Target, a bacterial HEPN domain-containing protein: MKKQAKAWLNSARDDLGVVEEIINRDDLTHMVAFHCQQAVEKSFKAVLEEYEQAVPRVHDLITLRHQIEKYIRLEVESDLLNQLNELYIDARYPSDFGLLPGGKPPKELAQKMHHLARKICETIEQS

Starting binder, a 113-residue nanobody (VHH): DVQLVESGGGLVQPGGSLRLSCAASESISGWSILAWYRQGPGEQRELVAVIKDDGIALYADSVKGRFTISRDNAKNMVYLLMSNLRPEDTAVYYCNRVGKTPWGQGTQVTVSS

This is the structural model for those sequences.
Amino acid sequence: MKKQAKAWLNSARDDLGVVEEIINRDDLTHMVAFHCQQAVEKSFKAVLEEYEQAVPRVHDLITLRHQIEKYIRLEVESDLLNQLNELYIDARYPSDFGLLPGGKPPKELAQKMHHLARKICETIEQS
Amino acid sequence: DVQLVESGGGLVQPGGSLRLSCAASESISGWSILAWYRQGPGEQRELVAVIKDDGIALYADSVKGRFTISRDNAKNMVYLLMSNLRPEDTAVYYCNRVGKTPWGQGTQVTVSS
Repeated sequence: MKKQAKAWLNSARDDLGVVEEIINRDDLTHMVAFHCQQAVEKSFKAVLEEYEQAVPRVHDLITLRHQIEKYIRLEVESDLLNQLNELYIDARYPSDFGLLPGGKPPKELAQKMHHLARKICETIEQS
Repeated sequence: DVQLVESGGGLVQPGGSLRLSCAASESISGWSILAWYRQGPGEQRELVAVIKDDGIALYADSVKGRFTISRDNAKNMVYLLMSNLRPEDTAVYYCNRVGKTPWGQGTQVTVSS
């Protein structure tokens, strides 16, 4: 694995480290969603770095997943990936007009997002 | 080992403000996630704010709207601006990279009338 691709995965592990510290905090599920999205984004960017593609300055997980499909096979539930993509935006840019549907993700959804992010990161590390 | 020196704490009345500083012994430019934690009397250290290397900040609900985390990579500094302080904010405050050791000595914030 190239040095830069490994650096992306190390950075993804930093985001997962935050999630693991706070996963049981009901008041921090917005942080869980944000850092899970970051871990997935960086894991996808590690694949793009490894296969000599330009690494785009993009946060959109759907776009990044499409770009890596030709290099790796990932079984990813599309609905959960979409939810994570949407919650990242809401968690980063909350407004006085309540752009976050329901405020924060429920703890159960945050736990599913953590499982997804960890699984993706592990799959890419082992490939 | 990285050394972290927290400062700026003190005694303040409820509703007051303080600005905490954290000086790192090496460049923080490569550190993706920095955080402030606090530890109240008899309590475990808890994360209250994070800031990423791109400047995005997130907060625990108990401090959101009252605390602002920032970083100055050029000065190797992390800051926590605290406003509208309450007695429950009384704690020793620490900065660190998430999941890393060692810890600094922290800086005591005491909110009391």

The site was a mostly helical face of the target. Target Asp14, Asp15 and Glu21 formed an acidic stretch around Val18, met largely by the binder's CDR1 and CDR3. CDR2 covered target Met31, Phe34 and His35, while the framework reached target Arg25 and Lys104. Numbering runs sequentially along each chain, with no antibody scheme. All structures and effects here were computed, with the predicted interface as the basis for comparison, and none was measured.

The first mutant was V98W in CDR3, where valine had packed on target Val18 and Glu21. Of the two, the starting design was predicted to be the better binder by far. The mutant had no reliable docking position, probably because the indole was too large for a space against the helix that valine had filled.

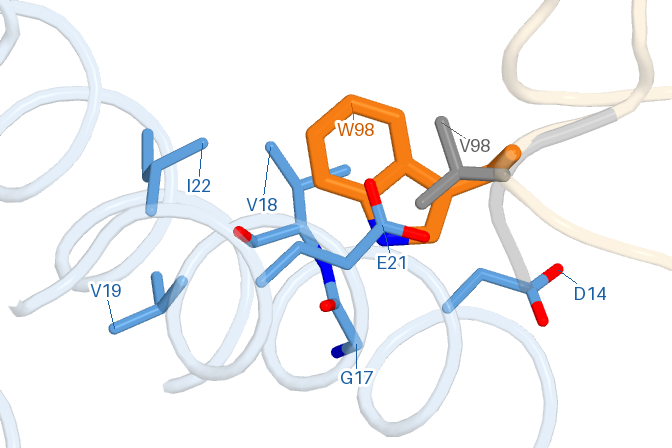
V98W overlaid on the earlier pose near target Val18 and Glu21, with the old side chain gray, the new one orange and target residues blue. Dashes in these pictures mark polar contacts in a single prediction; only those that persist from model to model count as bonds in the text.

L58F changed a CDR2 leucine that lay against target Met31, Phe34 and His35. With this edit, the binder was predicted to bind about as tightly, so the starting design remained the running best. The ring kept Met31 and Phe34 but lost His35, and binder Tyr59 lost its backbone hydrogen bond to target His30. A larger hydrophobe seemed tolerable without adding anything.

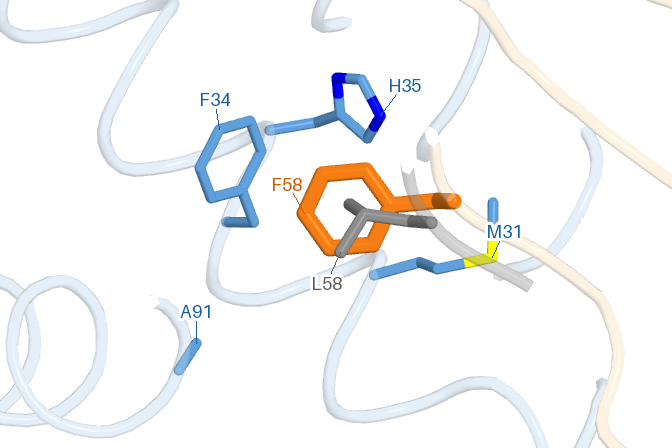
L58F beside target Met31, Phe34 and His35.

Next, K52T and L58V came together. Binder Lys52 had formed a salt bridge with target Asp15 and packed on Phe34, His35 and Gln38, next to the patch under Leu58. With both edits, affinity was expected to stay put, and neither was kept. Thr52 touched only target Phe34, and Val58 held Met31 and Phe34. Losing the salt bridge may have been offset by removing a positive charge near target Lys42.

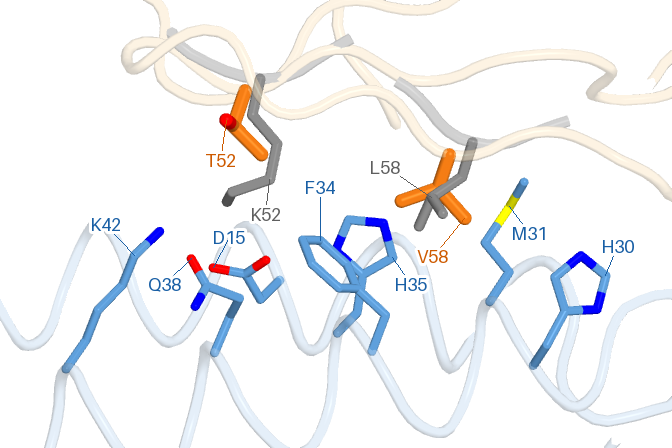
K52T and L58V with target Asp15, Met31, Phe34, His35 and Lys42.

G99S added a side chain in CDR3, where glycine had hydrogen-bonded to target Glu21 through the backbone. Following this edit, the modelled binder bound more strongly and became the running best. Serine kept that bond and added another to Glu21, while binder Lys100 gained a salt bridge with target Asp14. A small hydroxyl plausibly suited the carboxylate without crowding it.

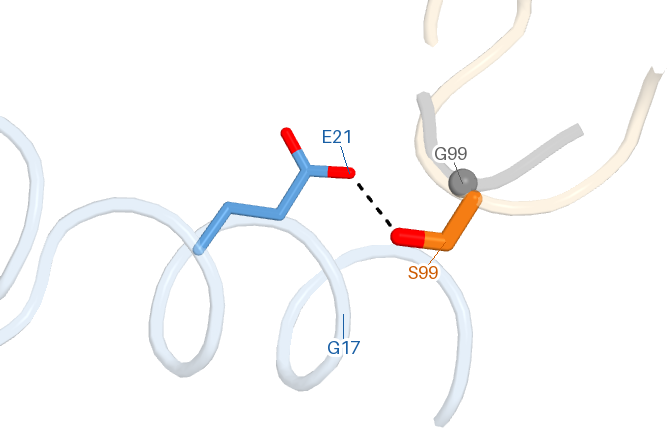
G99S next to target Gly17 and Glu21.

S99Y then replaced that serine, with its two bonds to target Glu21. In silico, affinity declined sharply relative to the running best. No dependable complex emerged. Tyrosine also has a hydroxyl, but it sits beyond a ring that probably could not fit so close to the helix.

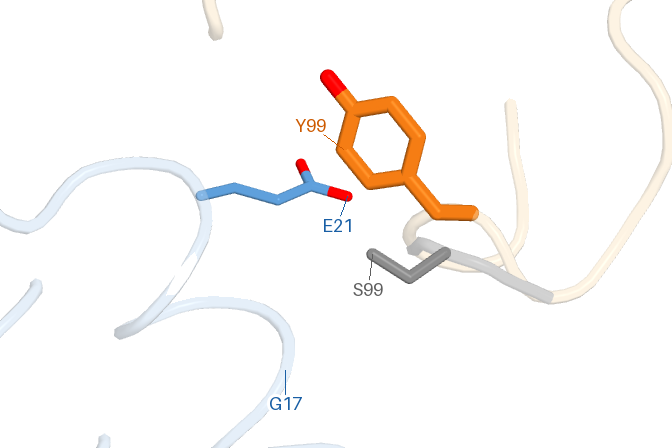
S99Y overlaid on the earlier pose, with target Gly17 and Glu21.

I33L and V50I were paired. Ile33 in CDR1 had packed on target Asp14, Asp15 and Val18, and Val50 in CDR2 had only grazed target Met31 and His35. Taken together, the edits appeared to strongly disfavor binding in the model, which could not place the binder convincingly. Both changes were conservative, suggesting that shape mattered at one position or both.

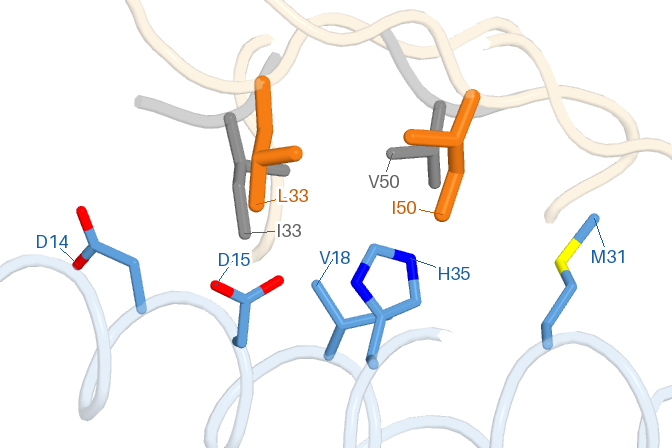
I33L and V50I among target Asp14, Asp15, Val18, Met31 and His35.

Y59R and S99H altered binder residues that had hydrogen-bonded to target His30 and Glu21, respectively. Of the two designs, the running best was the better predicted binder. Arg59 merely brushed target His30, Met31 and Ser95. His99 packed on target Gly17 and kept only the backbone bond to Glu21, and binder Lys100 lost its salt bridge. Thinner polar contacts likely explained the decline, though either edit could have been responsible.

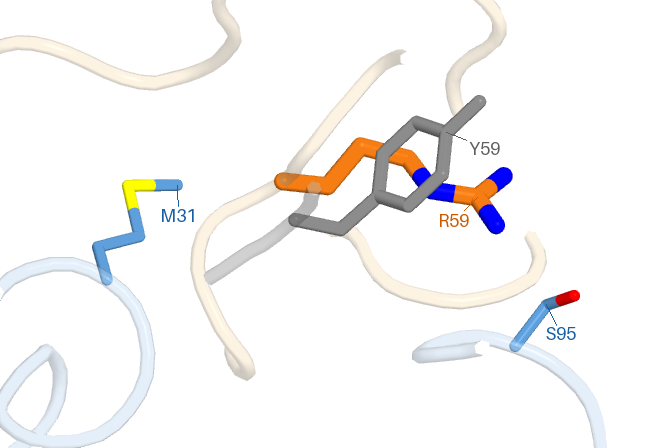
Y59R near target Met31 and Ser95.

The next mutant combined S32P, at a CDR1 serine hydrogen-bonded to target Asp14, with V50S, at the valine beside target Met31 and His35. With these edits, the binder was predicted to bind far less tightly. Its placement was uncertain. Proline removed a hydrogen-bond donor and could have distorted the loop, while serine gave up hydrophobic bulk.

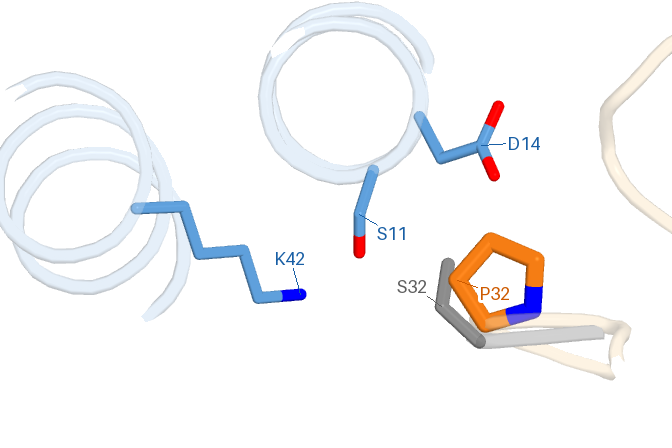
S32P overlaid on the earlier pose, with target Ser11, Asp14 and Lys42.

L58V returned alone, now alongside Ser99, shortening the leucine on target Met31, Phe34 and His35. Affinity was expected to decrease. Valine touched target Met31, Phe34 and Phe97 but missed His35, and binder Ser99 lost its backbone bond to target Glu21. The shorter side chain may have shifted the binder's seating, a cost not evident in the earlier design with K52T.

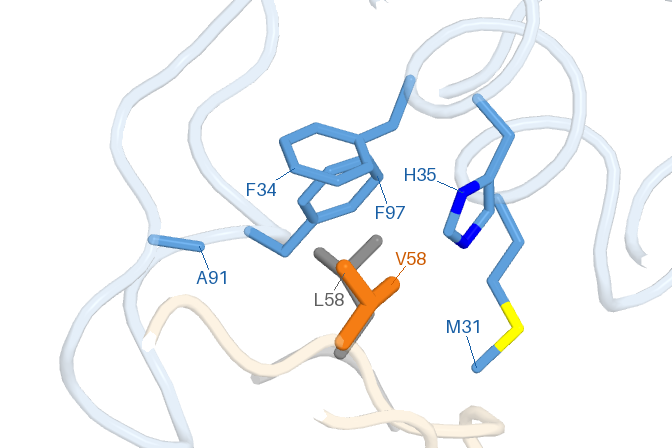
L58V with target Met31, Phe34, His35 and Phe97.

A57T and L58G changed neighbors in CDR2. Ala57 had made no lasting target contact, whereas Leu58 had covered the target's Met31 and Phe34 patch. Following these edits, the modelled binder bound much more weakly. It found no settled position. Stripping away the leucine side chain seemed the likelier cause, although the pair did not isolate it.

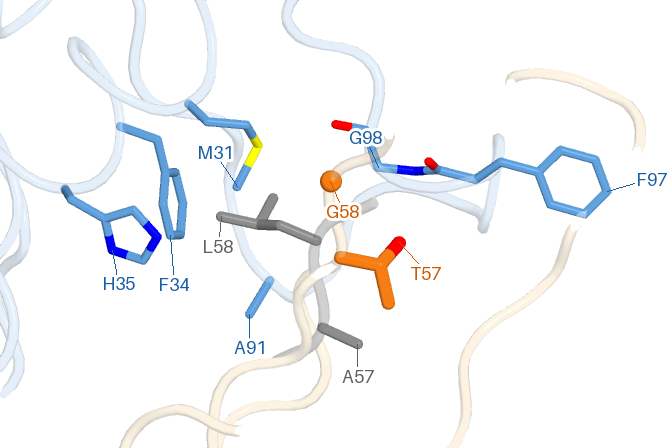
A57T and L58G with target Met31, Phe34 and His35.

S99I swapped the serine bonded to target Glu21 for a branched hydrophobe. In silico, affinity fell far below that of the running best. No trustworthy pose was available to inspect, but isoleucine offered the carboxylate no side-chain donor and, like tyrosine, probably needed too much room.

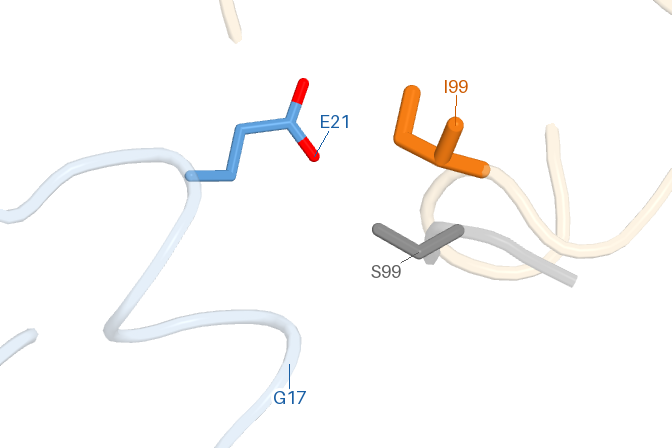
S99I beside target Gly17 and Glu21.

S29A and S32N both lay in CDR1, where Ser29 had no regular target contact and Ser32 hydrogen-bonded to target Asp14. Together, they were predicted to favor binding, and this mutant became the running best. Ala29 stayed off the interface. Asn32 kept the bond and also packed on target Ser11 and Asp14, while binder Lys52 picked up packing on target His35. The amide's longer reach was a plausible reason, though an indirect effect of Ala29 could not be excluded.

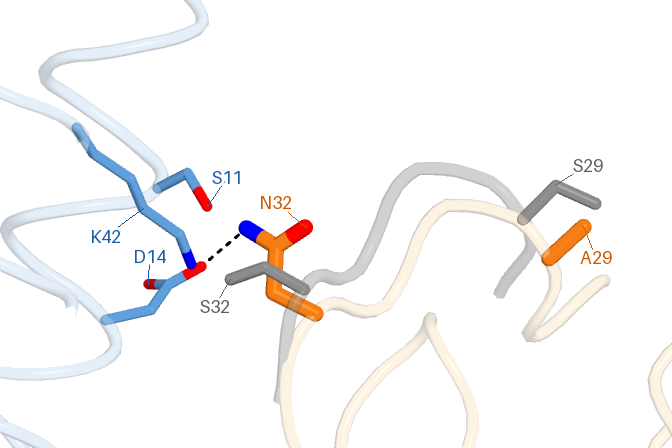
S29A and S32N with target Ser11, Asp14 and Lys42.

L58A and Y59F trimmed the leucine on target Met31, Phe34 and His35 and the tyrosine whose backbone bonded to target His30. Of the two designs, the running best was predicted to bind far better. Phe59 preserved the backbone bond, but Ala58 reached only target Met31 and Pro94. New contacts from binder Ile56 and Lys64 to target Pro94 and Ser95, respectively, apparently could not make up for the lost packing at position 58.

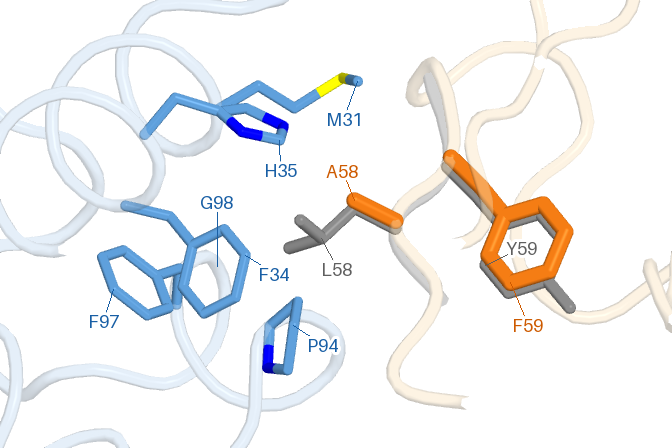
L58A and Y59F near target Met31, Phe34, His35 and Pro94.

V50F enlarged the valine that had lightly touched target Met31 and His35. With this edit, the binder was computed to bind much less tightly. The complex was poorly defined, suggesting that light contact had not meant enough spare room for a ring.

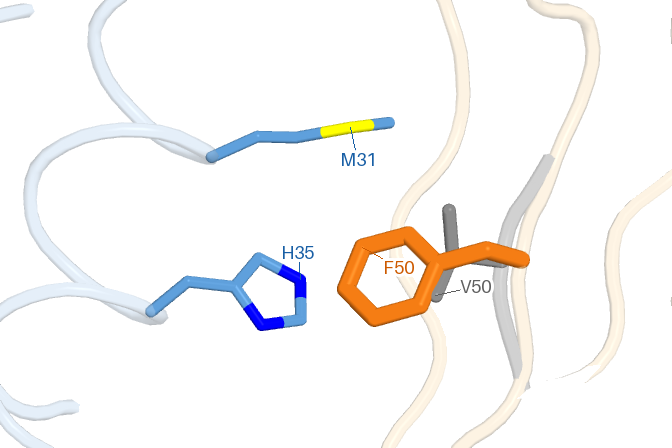
V50F overlaid on the earlier pose, with target Met31 and His35.

I56L came with V98D. Ile56 in CDR2 had rested on target Phe34, and Val98 on target Val18 and Glu21. With this pair, affinity was expected to drop steeply. No credible binding arrangement appeared. Aspartate was the stronger suspect, since it would put a negative charge against a hydrophobic residue and beside another carboxylate.

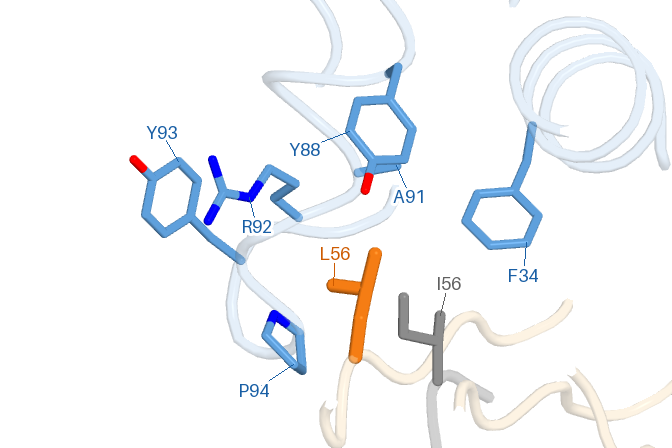
I56L near target Phe34, Ala91 and Arg92.

D53S and A57T changed two CDR2 residues without persistent target contacts. Following these edits, the binder was predicted to bind more weakly. Neither new residue engaged the target, although binder Lys52 stopped packing on target His35. The contacts did little to explain this result.

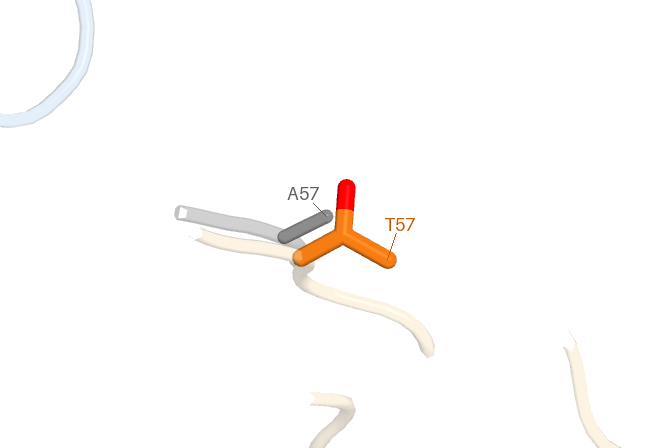
A57T, with no target residue close enough to be drawn.

I33K and V98F replaced two binder residues that had both packed on target Val18. In silico, affinity declined heavily relative to the running best. The binder could not be docked with confidence. Lysine might have paired with target Asp14 or Asp15, but both replacements were larger and may have crowded the helix.

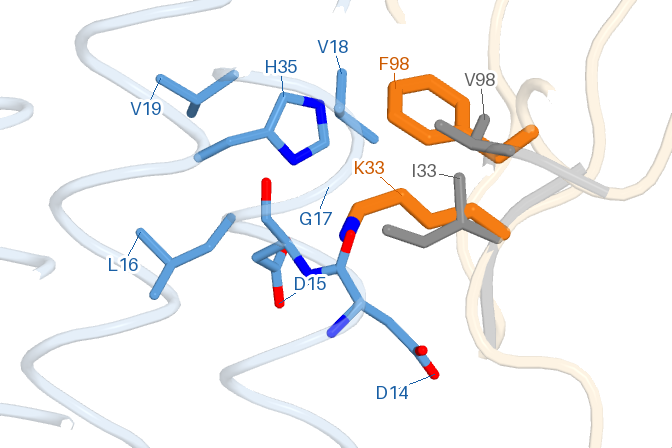
I33K and V98F overlaid on the earlier pose, with target Asp14, Asp15 and Val18.

I33T was combined with I56L, changing the isoleucine on target Asp14, Asp15 and Val18 and the one on target Phe34. Taken together, the edits were predicted to strongly favor binding, and both were kept. Thr33 packed only on target Val18, and binder Asn32 left target Ser11 and Asp14 to hydrogen-bond with Asp15. Leu56 packed on target Phe34 and Arg92, binder Asp54 gained a salt bridge with that arginine, and binder Lys52 hydrogen-bonded to target His35. Threonine may have suited the acidic surroundings while leucine helped CDR2 settle, but neither was tested alone.

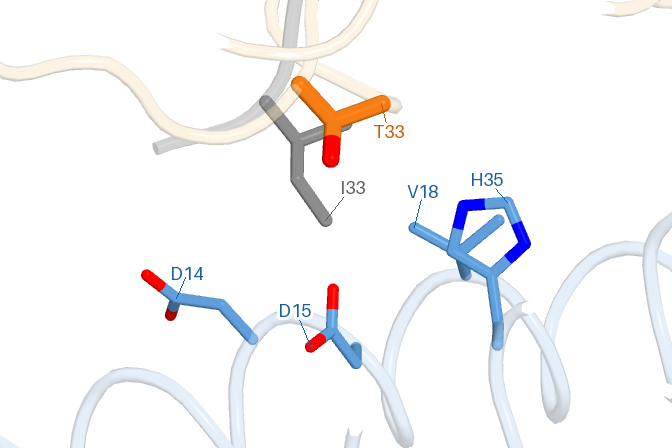
I33T with target Asp14, Asp15, Val18 and His35.

That mutant was the overall best, carrying S29A, S32N, I33T, I56L and G99S. Its interface was confidently modelled, and it was predicted to bind far better than the starting design.

Final sequence: DVQLVESGGGLVQPGGSLRLSCAASESIAGWNTLAWYRQGPGEQRELVAVIKDDGLALYADSVKGRFTISRDNAKNMVYLLMSNLRPEDTAVYYCNRVSKTPWGQGTQVTVSS

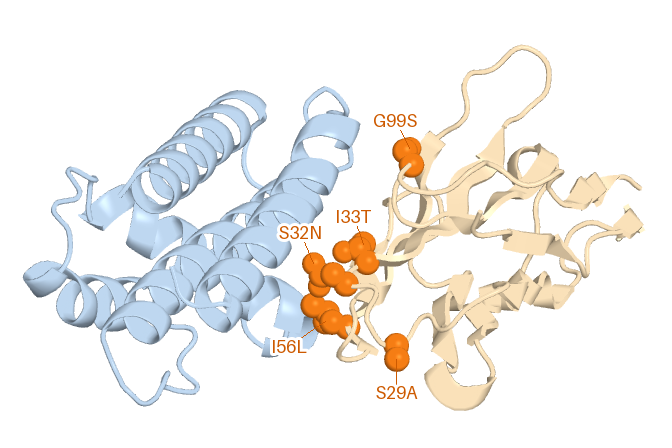
The final complex, with the target pale blue, the binder pale orange and side chains that differ from the start as orange spheres.

For this target, the predictions favored compact polar residues along the acidic stretch: binder Asn32 for target Asp15 and binder Ser99 for target Glu21. Against target Val18, they favored small branched side chains, Thr33 and Val98. The target's Met31 and Phe34 patch was best served by binder Val50, Leu56 and a substantial hydrophobe at 58, where leucine or phenylalanine did about equally well.

Around these, the favored design retained hydrogen bonds from binder Tyr37 to target Glu21 and from the Tyr59 backbone to target His30. Binder Glu46, Lys52, Asp54, Asp61 and Lys100 formed salt bridges with target Arg25, Asp15, Arg92, Lys104 and Asp14, respectively, though their individual value was not established.

The predictions argued most directly against tryptophan at binder position 98, large side chains at 99, phenylalanine at 50 and shortening Leu58. On the weaker evidence of paired edits, they also disfavored other replacements at 50 and 98, proline at 32, and leucine or lysine at 33.